# Mutational analysis of a minibinder against a Cetobacterium transcriptional regulator

The target was a winged helix-turn-helix transcriptional regulator from Cetobacterium.

Target sequence: MKLSKTNLKLLNFINENPGLTQSEIGAKLNLSKGTISTFIKIAKNSNYVFEIKKETKIKLHPTRSGKNLFLENSLKNLIENKKAK

Starting minibinder sequence: SLLLNALTIAVPYLKRAFEKYDQIEALGEGDEDYDKLMREYKHNMRMAKKYLRMAQRELAKMKDKNSDEYKQHKRFIRNLKKVIDAYEADMQ

This is the structural model for those sequences.
Amino acid sequence: MKLSKTNLKLLNFINENPGLTQSEIGAKLNLSKGTISTFIKIAKNSNYVFEIKKETKIKLHPTRSGKNLFLENSLKNLIENKKAK
Amino acid sequence: SLLLNALTIAVPYLKRAFEKYDQIEALGEGDEDYDKLMREYKHNMRMAKKYLRMAQRELAKMKDKNSDEYKQHKRFIRNLKKVIDAYEADMQ
Repeated sequence: MKLSKTNLKLLNFINENPGLTQSEIGAKLNLSKGTISTFIKIAKNSNYVFEIKKETKIKLHPTRSGKNLFLENSLKNLIENKKAK
Repeated sequence: SLLLNALTIAVPYLKRAFEKYDQIEALGEGDEDYDKLMREYKHNMRMAKKYLRMAQRELAKMKDKNSDEYKQHKRFIRNLKKVIDAYEADMQ
């Protein structure tokens, strides 16, 4: 399943910073609650992220599929950056 | 580059290791294929780690450690290592 540029940015951020709440992600990326809520619904349905409830907070973590997509996309970007030179 | 080539080899091995891990979970502990899948998982993980170490050595050889290229490769290598380490912890 393909993700938008913004949704890939959010997935990459969660992969690099697991265990953050929706509010913390929004604050760090300067994105609205609606944008993040929509992404999380899509990413959960696509099995790219999951939630853990810990001390009354809901924290976001990447699944194996989310980690795999993150690495594949990151490698593609490295290859593309080298070609651009 | 030898660095990018090593990463291009490592990521498919890790992806295959993920696929074997998923198959192992689906089969359960008593399946006849469990030992075969575990051997395949370990092989792919060993190969992914081999090429990760090669990439780490090539990263250390880069002269301009303030370049965007260095920083981008270092960030990727760190993330790749974190994913590998998480999988090994889960398998334990």

All structures and binding effects were model predictions, and experiments might show otherwise.

## 1. Phe18→Trp/Phe76→Ile/Leu80→Ile

Phe18, in binder helix 1, lay against target Asn68. In helix 3, Phe76 sat among target Leu71, Ser74, Leu75 and Leu78, while Leu80 met target Leu71. The variant was predicted to lose much of its affinity, and the starting design remained the incumbent. No reliable binding mode emerged. Shorter, β-branched isoleucines may have filled the leucine patch poorly, or tryptophan may have crowded the interface, but the effects could not be separated.

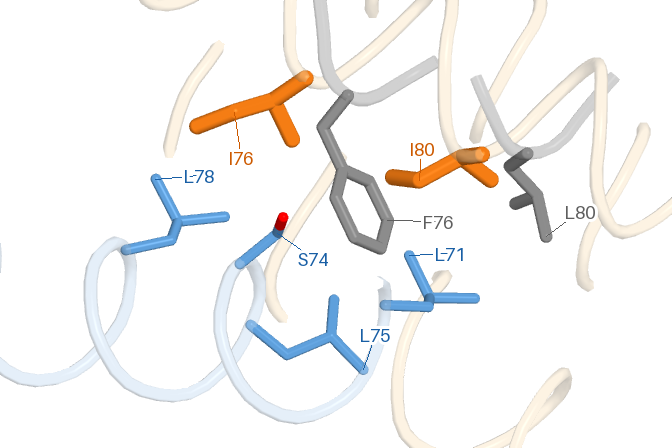
Phe76→Ile/Leu80→Ile beside target Leu71, Ser74, Leu75 and Leu78, with old side chains gray, new ones orange and target residues blue. Only one of the repeated predictions is pictured each time, with dashes for its possible hydrogen bonds; the description keeps to bonds found in a majority of the models.

## 2. Leu7→Phe/Lys15→Asn/Phe76→Trp

In binder helix 1, Leu7 grazed target Leu75 and Leu78, and Lys15 formed a salt bridge with target Glu72. Binder Phe76 covered the leucine patch. Following these mutations, the binder was expected to bind far less tightly. It could not be placed on the target with confidence. The larger aromatic groups may have overfilled the interface, although no mutation was isolated.

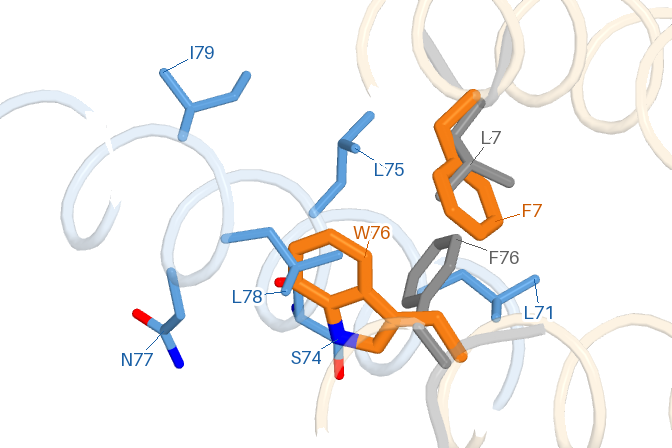
Phe76→Trp/Leu7→Phe laid onto the earlier design's pose, near target Leu71, Ser74, Leu75 and Leu78.

## 3. Lys15→Val

Binder Lys15 paired with the carboxylate of target Glu72. Introduced alone into the incumbent, valine produced essentially no net change in predicted binding and was not kept. The binder adopted a different pose, with Val15 against target Leu78. Hydrophobic contact may have offset the lost salt bridge, but the rearrangement obscured what that bridge was worth.

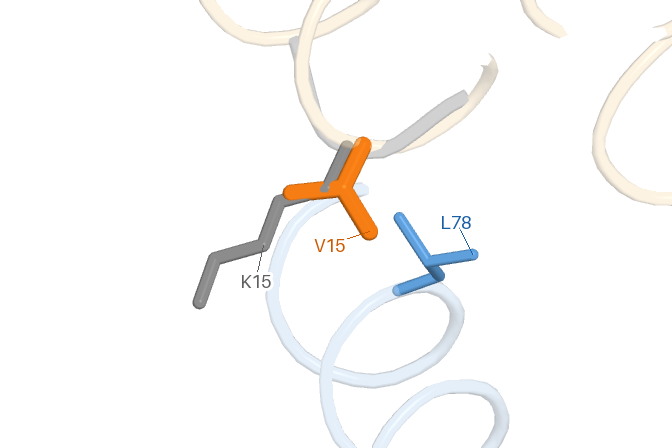
Lys15→Val and target Leu78, with the old binder laid onto the new pose.

## 4. Asn79→Gln

Asn79, in binder helix 3, hydrogen-bonded to target Glu16 and rested on target Phe70. The Asn79→Gln variant was predicted to suffer a large loss of affinity. Glutamine retained both partners, and binder Leu14 and Phe18 reached target Leu71. However, binder Val83 left that leucine, and binder Tyr87 lost its hydrogen bond to target Arg64. Accommodating the extra methylene probably displaced the end of helix 3.

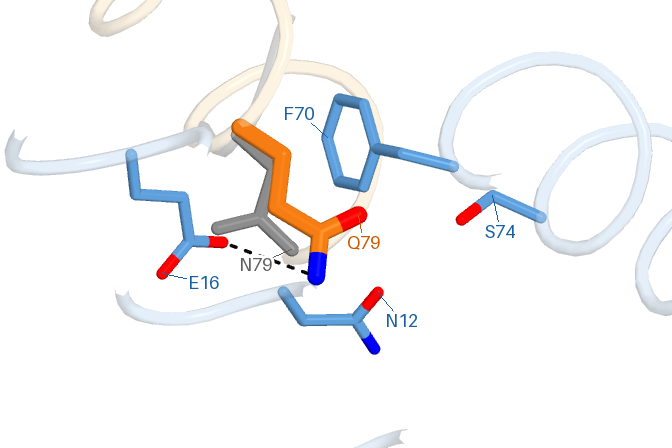
Asn79→Gln near target Asn12, Glu16, Phe70 and Ser74, with the old binder laid onto the new pose.

## 5. Thr8→Lys/Val11→Glu/His73→Asp

In binder helix 1, Thr8 skimmed target Leu75 and Ile79, and Val11 contacted target Leu75. His73, in helix 3, leaned on target Leu78. Following the mutations, modelled binding was far weaker, and no dependable complex was obtained. Each placed a charge beside nonpolar target residues, so the cost of stripping water from unpaired charges was a plausible shared cause.

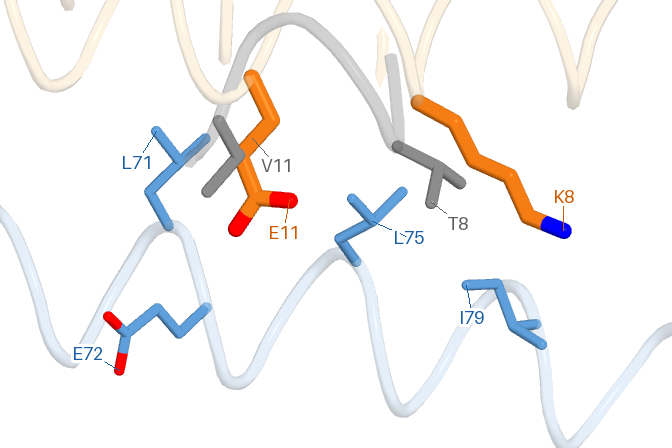
Val11→Glu/Thr8→Lys beside target Leu71, Glu72, Leu75 and Ile79.

## 6. Ser1→Asn

Ser1, at the binder's amino terminus, made only glancing contact with target Lys82. Introduced into the incumbent, asparagine produced no appreciable change in computed binding. Asn1 lay against target Lys82, while the hydrogen bond from binder Tyr87 to target Arg64 disappeared. These changes may have been minor or may have cancelled out.

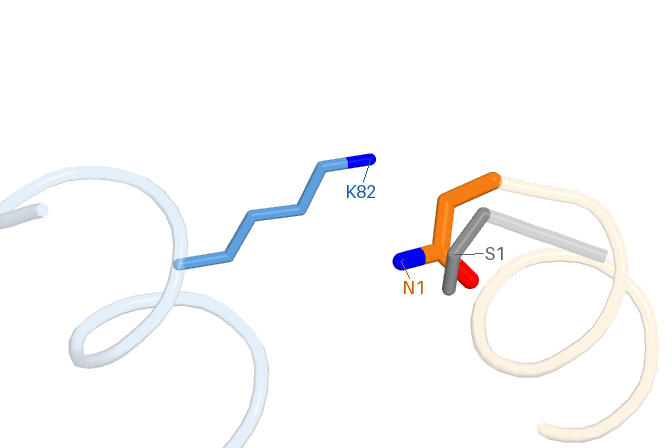
Ser1→Asn beside target Lys82.

## 7. Leu7→Ile

Binder Leu7 lay just within reach of target Leu75 and Leu78. The Leu7→Ile variant was predicted to lose affinity. Ile7 met target Leu75 more fully, but binder Tyr87 lost its hydrogen bond to target Arg64. Because variant 6 had tolerated the same loss, the contacts did not clearly explain the result.

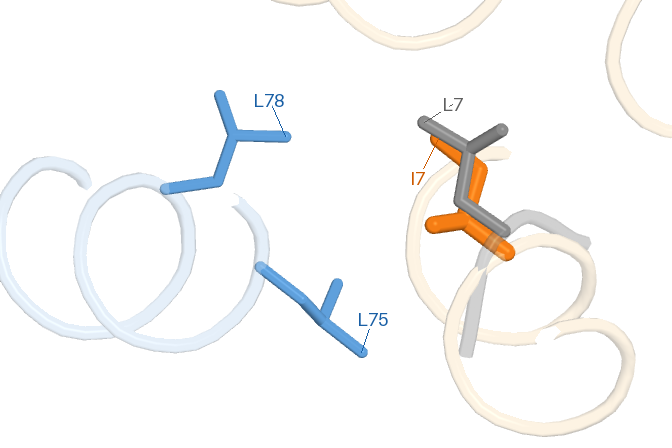
Leu7→Ile beside target Leu75 and Leu78.

## 8. Arg57→Lys

Arg57, in binder helix 2, had no persistent contact with the target. Following Arg57→Lys, the binder was expected to bind about as tightly as the incumbent. Lysine likewise stayed clear of the target, and exchanging positive side chains away from the interface presumably mattered little.

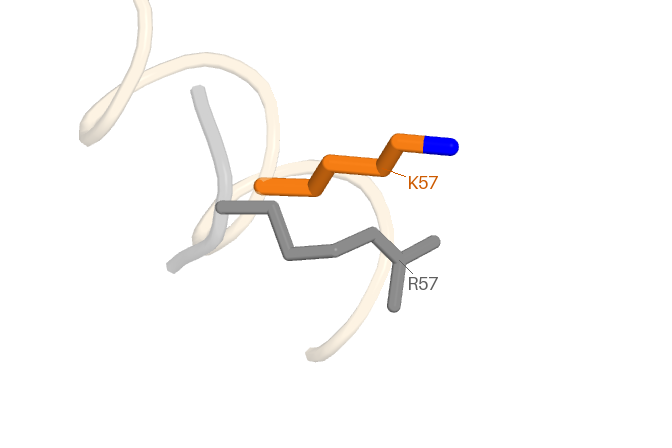
Arg57→Lys, with no target residue close enough to be drawn.

## 9. His73→Tyr

Binder His73 rested against target Leu78. Introduced into the incumbent, tyrosine produced a loss in predicted binding. Tyr73 kept the leucine contact without gaining a partner, and the hydrogen bond between binder Tyr87 and target Arg64 was again absent. The local contacts offered no evident cause.

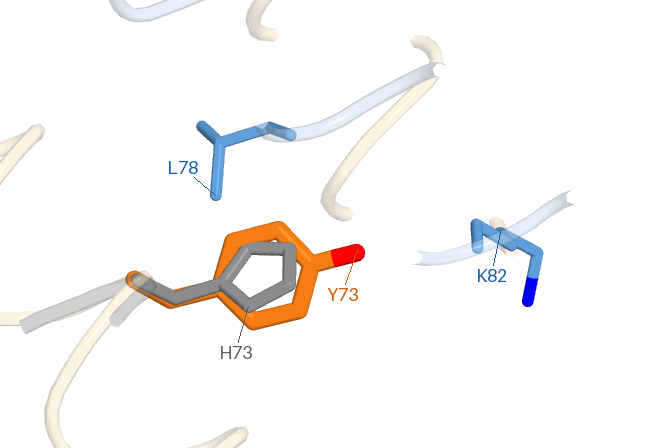
His73→Tyr beside target Leu78 and Lys82.

## 10. Tyr21→Ile

Tyr21, in binder helix 1, lay along target Arg64. The Tyr21→Ile variant was predicted to gain affinity by a large margin and became the incumbent. Ile21 still met target Arg64, and binder Phe18 now reached target Arg64 and Ser65. Binder Tyr87 switched its hydrogen bond to the arginine's backbone. The more compact side chain probably let this end of the binder seat more closely.

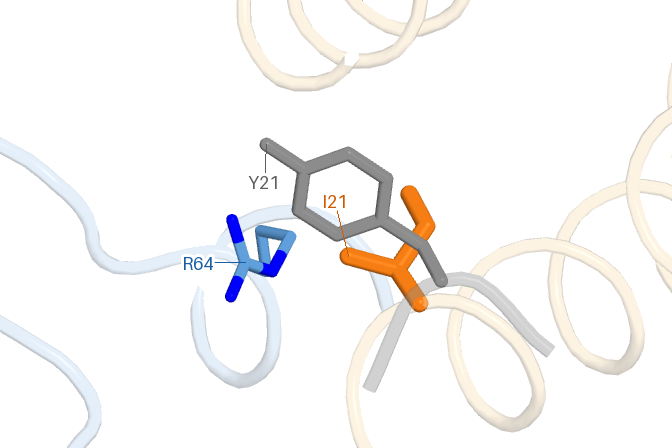
Tyr21→Ile beside target Arg64.

## 11. Phe18→Gly

In the new incumbent, binder Phe18 contacted target Arg64, Ser65 and Asn68. Following Phe18→Gly, the binder was expected to bind more tightly, and the mutation was carried forward with Ile21. Gly18 only brushed target Arg64, and binder Leu4 lost contact with target Lys82. Reduced contact did not itself explain the gain, but the ring may have crowded this polar stretch of the target.

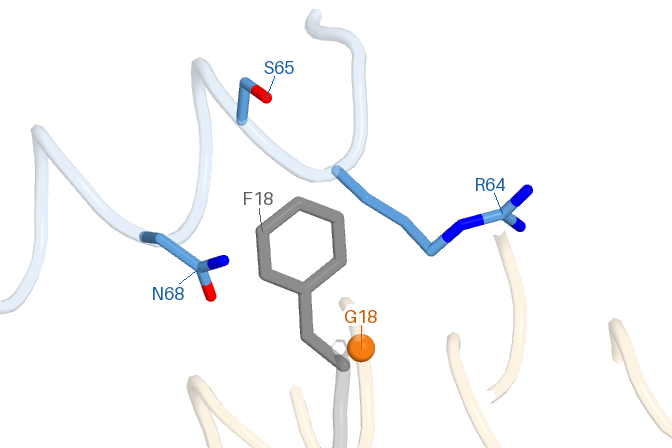
Phe18→Gly beside target Arg64, Ser65 and Asn68.

## 12. His73→Tyr

With Ile21 and Gly18 in place, binder His73 still lay on target Leu78. Introduced into this incumbent, tyrosine produced little net change in modelled binding and was not retained. Tyr73 contacted target Leu78, while binder Leu4 ceased to. Comparison with variant 9 suggested that the cost of tyrosine depended on the rest of the binder, though it helped in neither setting.

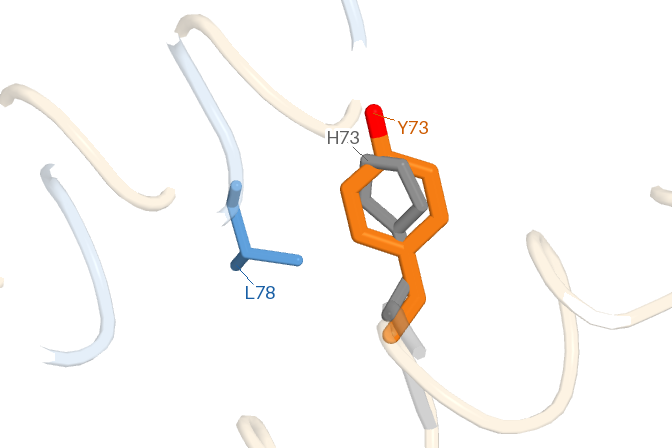
His73→Tyr beside target Leu78.

## 13. His73→Tyr/Phe76→Leu/Asn79→Ala

Along binder helix 3, His73 met target Leu78, Phe76 spanned the leucine patch, and Asn79 engaged target Glu16 and Phe70. The variant was predicted to lose affinity. Tyr73 kept its partner, but Leu76 no longer reached target Leu71 or Ser74, and Ala79 retained only target Phe70. New contacts from binder Val11 and Gln72 apparently did not compensate. Reduced coverage of the patch and the missing hydrogen bond were both plausible causes.

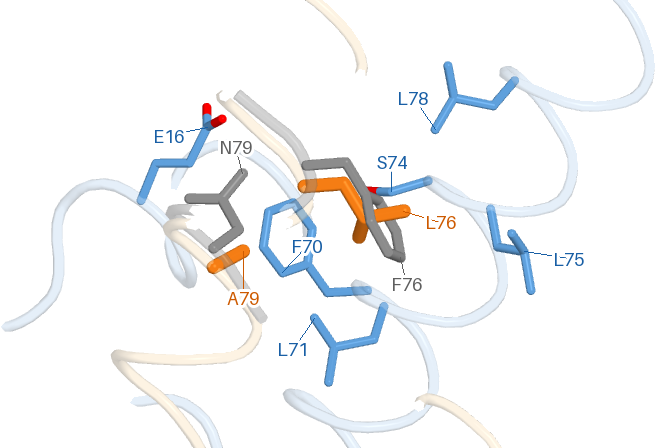
Phe76→Leu/Asn79→Ala among target Glu16, Phe70, Leu71, Ser74, Leu75 and Leu78.

## 14. Thr8→Trp

Binder Thr8 made marginal contact with target Leu75 and Ile79. Following Thr8→Trp, the binder was expected to bind about as tightly as the incumbent, which stayed in place. The indole lay across both residues, and binder Leu4 regained target Lys82. The added packing may have been offset by the cost of accommodating a bulky ring.

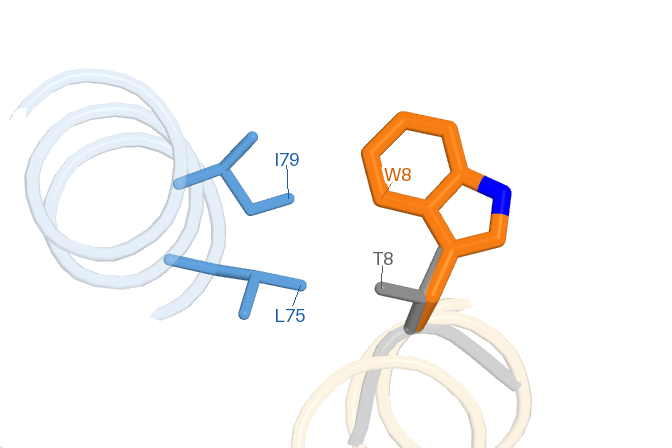
Thr8→Trp beside target Leu75 and Ile79.

## 15. Asp22→Lys/Glu25→His/Arg75→Ala

Asp22 and Glu25, in binder helix 1, formed salt bridges with target Arg64, while Arg75, in helix 3, paired with target Glu16. Introduced into the incumbent, the mutations produced a loss in computed binding. Lys22 and His25 scarcely reached target Arg64, Ala75 made no lasting contact, and binder Asn79 lost its hydrogen bond to target Glu16. Poorer charge complementarity was the likely reason, although each mutation's share was unresolved.

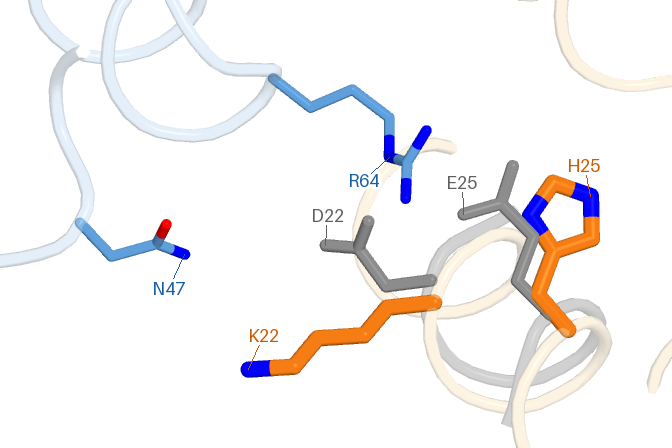
Asp22→Lys/Glu25→His near target Asn47 and Arg64.

## 16. Leu80→Met

In the incumbent, binder Leu80 touched target Leu71 only lightly. The Leu80→Met variant was predicted to keep roughly the same affinity and was not adopted. Met80 made fuller contact with that leucine, suggesting that a flexible hydrophobic side chain of similar size fitted here without adding much.

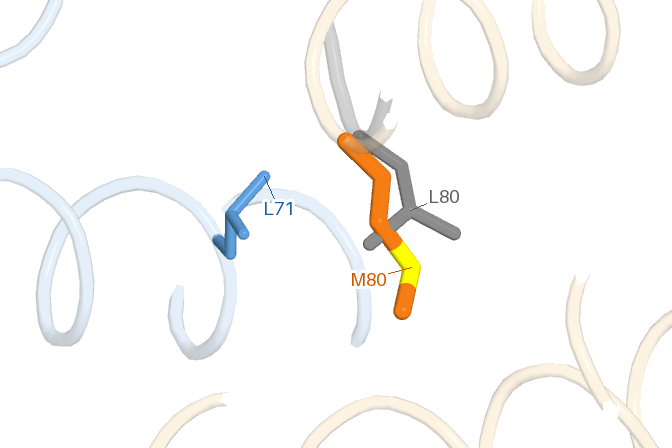
Leu80→Met beside target Leu71.

## 17. Lys15→Ile/His73→Tyr/Asn79→Ala

Binder Lys15 lay along target Asn68 and paired with target Glu72. Binder His73 met target Leu78, and binder Asn79 engaged target Glu16 and Phe70. Following the mutations, the binder was expected to bind less tightly. The new side chains preserved the packing but not the salt bridge or the hydrogen bond to target Glu16. Binder Tyr87 also lost its bond to the backbone of target Arg64. Together, these polar losses probably outweighed new hydrophobic contacts at target Leu71.

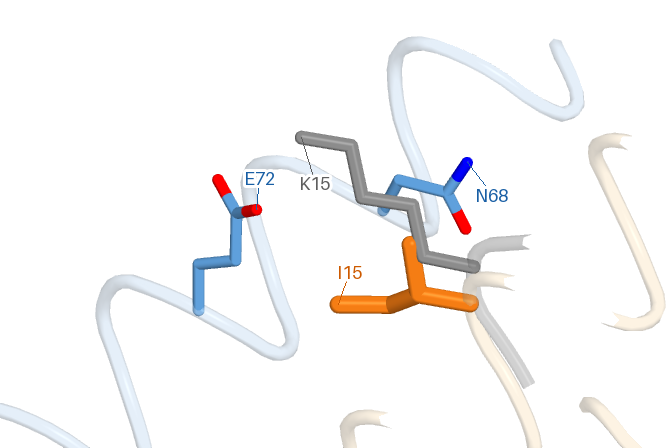
Lys15→Ile beside target Asn68 and Glu72.

## 18. Asp22→Leu/Asn79→His/Asp90→Asn

Binder Asp22 and Asp90 formed salt bridges with target Arg64 from helices 1 and 3, respectively, and binder Asn79 bonded to target Glu16 beside Phe70. Introduced into the incumbent, the mutations produced a large loss in predicted binding. The complex was too uncertain for contacts to be assigned. Removing negative charge around the arginine, enlarging residue 79 as in variant 4, or both may have been responsible.

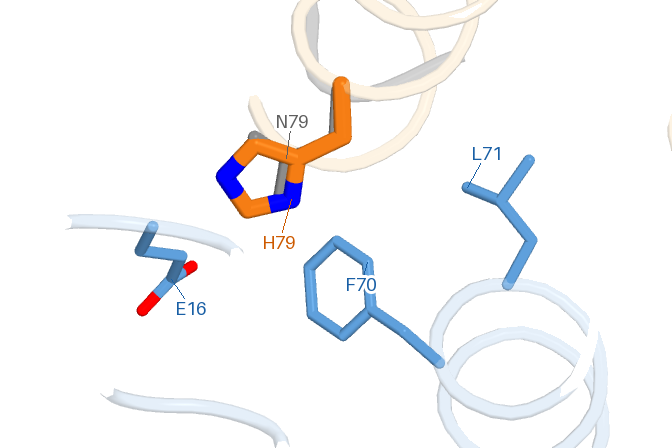
Asn79→His laid onto the earlier design's pose, near target Glu16, Phe70 and Leu71.

## 19. Leu14→Ala/His73→Gln/Ala86→Asp

Leu14, in binder helix 1, grazed target Asn68 and Leu71. In helix 3, His73 rested on target Leu78, and Ala86 just reached target Lys67. The variant was predicted to gain affinity and became the incumbent. Asp86 formed a salt bridge with target Lys67, while Ala14 and Gln73 kept their predecessors' contacts. Binder Val11 gained target Leu71, binder Lys15 gained a backbone hydrogen bond to target Asn68, and binder Leu4 exchanged target Ile79 for Lys82. The new charge pair and reduced bulk at position 14 may both have helped, but neither was tested alone.

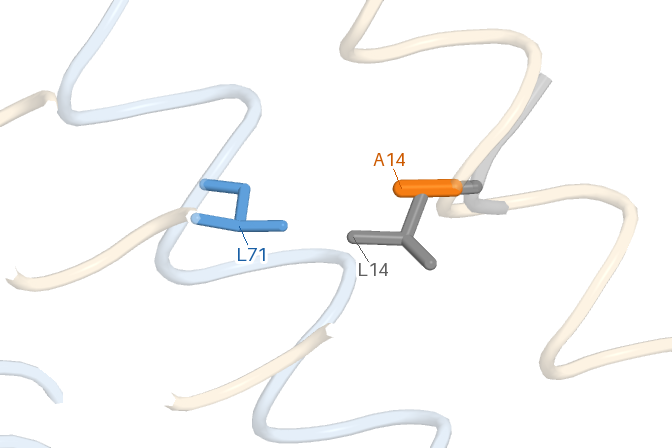
Leu14→Ala beside target Leu71.

## The best design and what the predictions favored

Variant 19 was the best design overall, with predicted binding far stronger than that of the starting design. It carried Leu14→Ala/Phe18→Gly/Tyr21→Ile/His73→Gln/Ala86→Asp.

Final sequence: SLLLNALTIAVPYAKRAGEKIDQIEALGEGDEDYDKLMREYKHNMRMAKKYLRMAQRELAKMKDKNSDEYKQQKRFIRNLKKVIDDYEADMQ

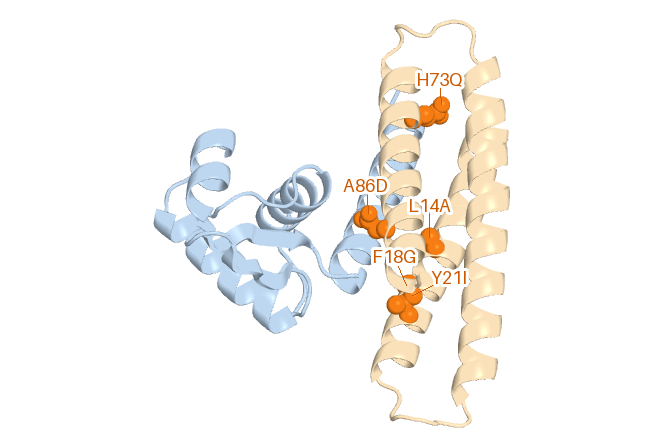
The whole final complex, with the target pale blue, the binder pale orange and side chains that differ from the start as orange spheres.

The predictions favored a hydrophobic center, with binder Leu4, Val11, Phe76, Leu80 and Val83 covering target Leu71, Leu75 and Leu78. Phenylalanine appeared best suited to position 76, although its replacements were tested only alongside other mutations. Position 80 accepted leucine or methionine.

Around this center, the predictions favored complementary polar groups. In the confidently modelled final interface, binder Asp22, Glu25 and Asp90 paired with target Arg64, Asp86 with target Lys67, Glu69 with target Lys82, Lys15 with target Glu72, and Arg75 with target Glu16. The short amide of binder Asn79 also bonded to target Glu16, and binder Tyr87 bonded to target Asn68 and the backbone of target Arg64. The gains traceable to single mutations came from reducing bulk opposite that arginine, with isoleucine at binder position 21 and glycine at 18.

The predictions disfavored aromatic rings at those positions and a longer side chain at binder position 79. Combined mutations further argued against placing charges on the leucine patch or removing the polar partners of target Arg64 and Glu16. Extra hydrophobic contact alone, at binder positions 7, 8 or 80, brought no predicted gain in affinity.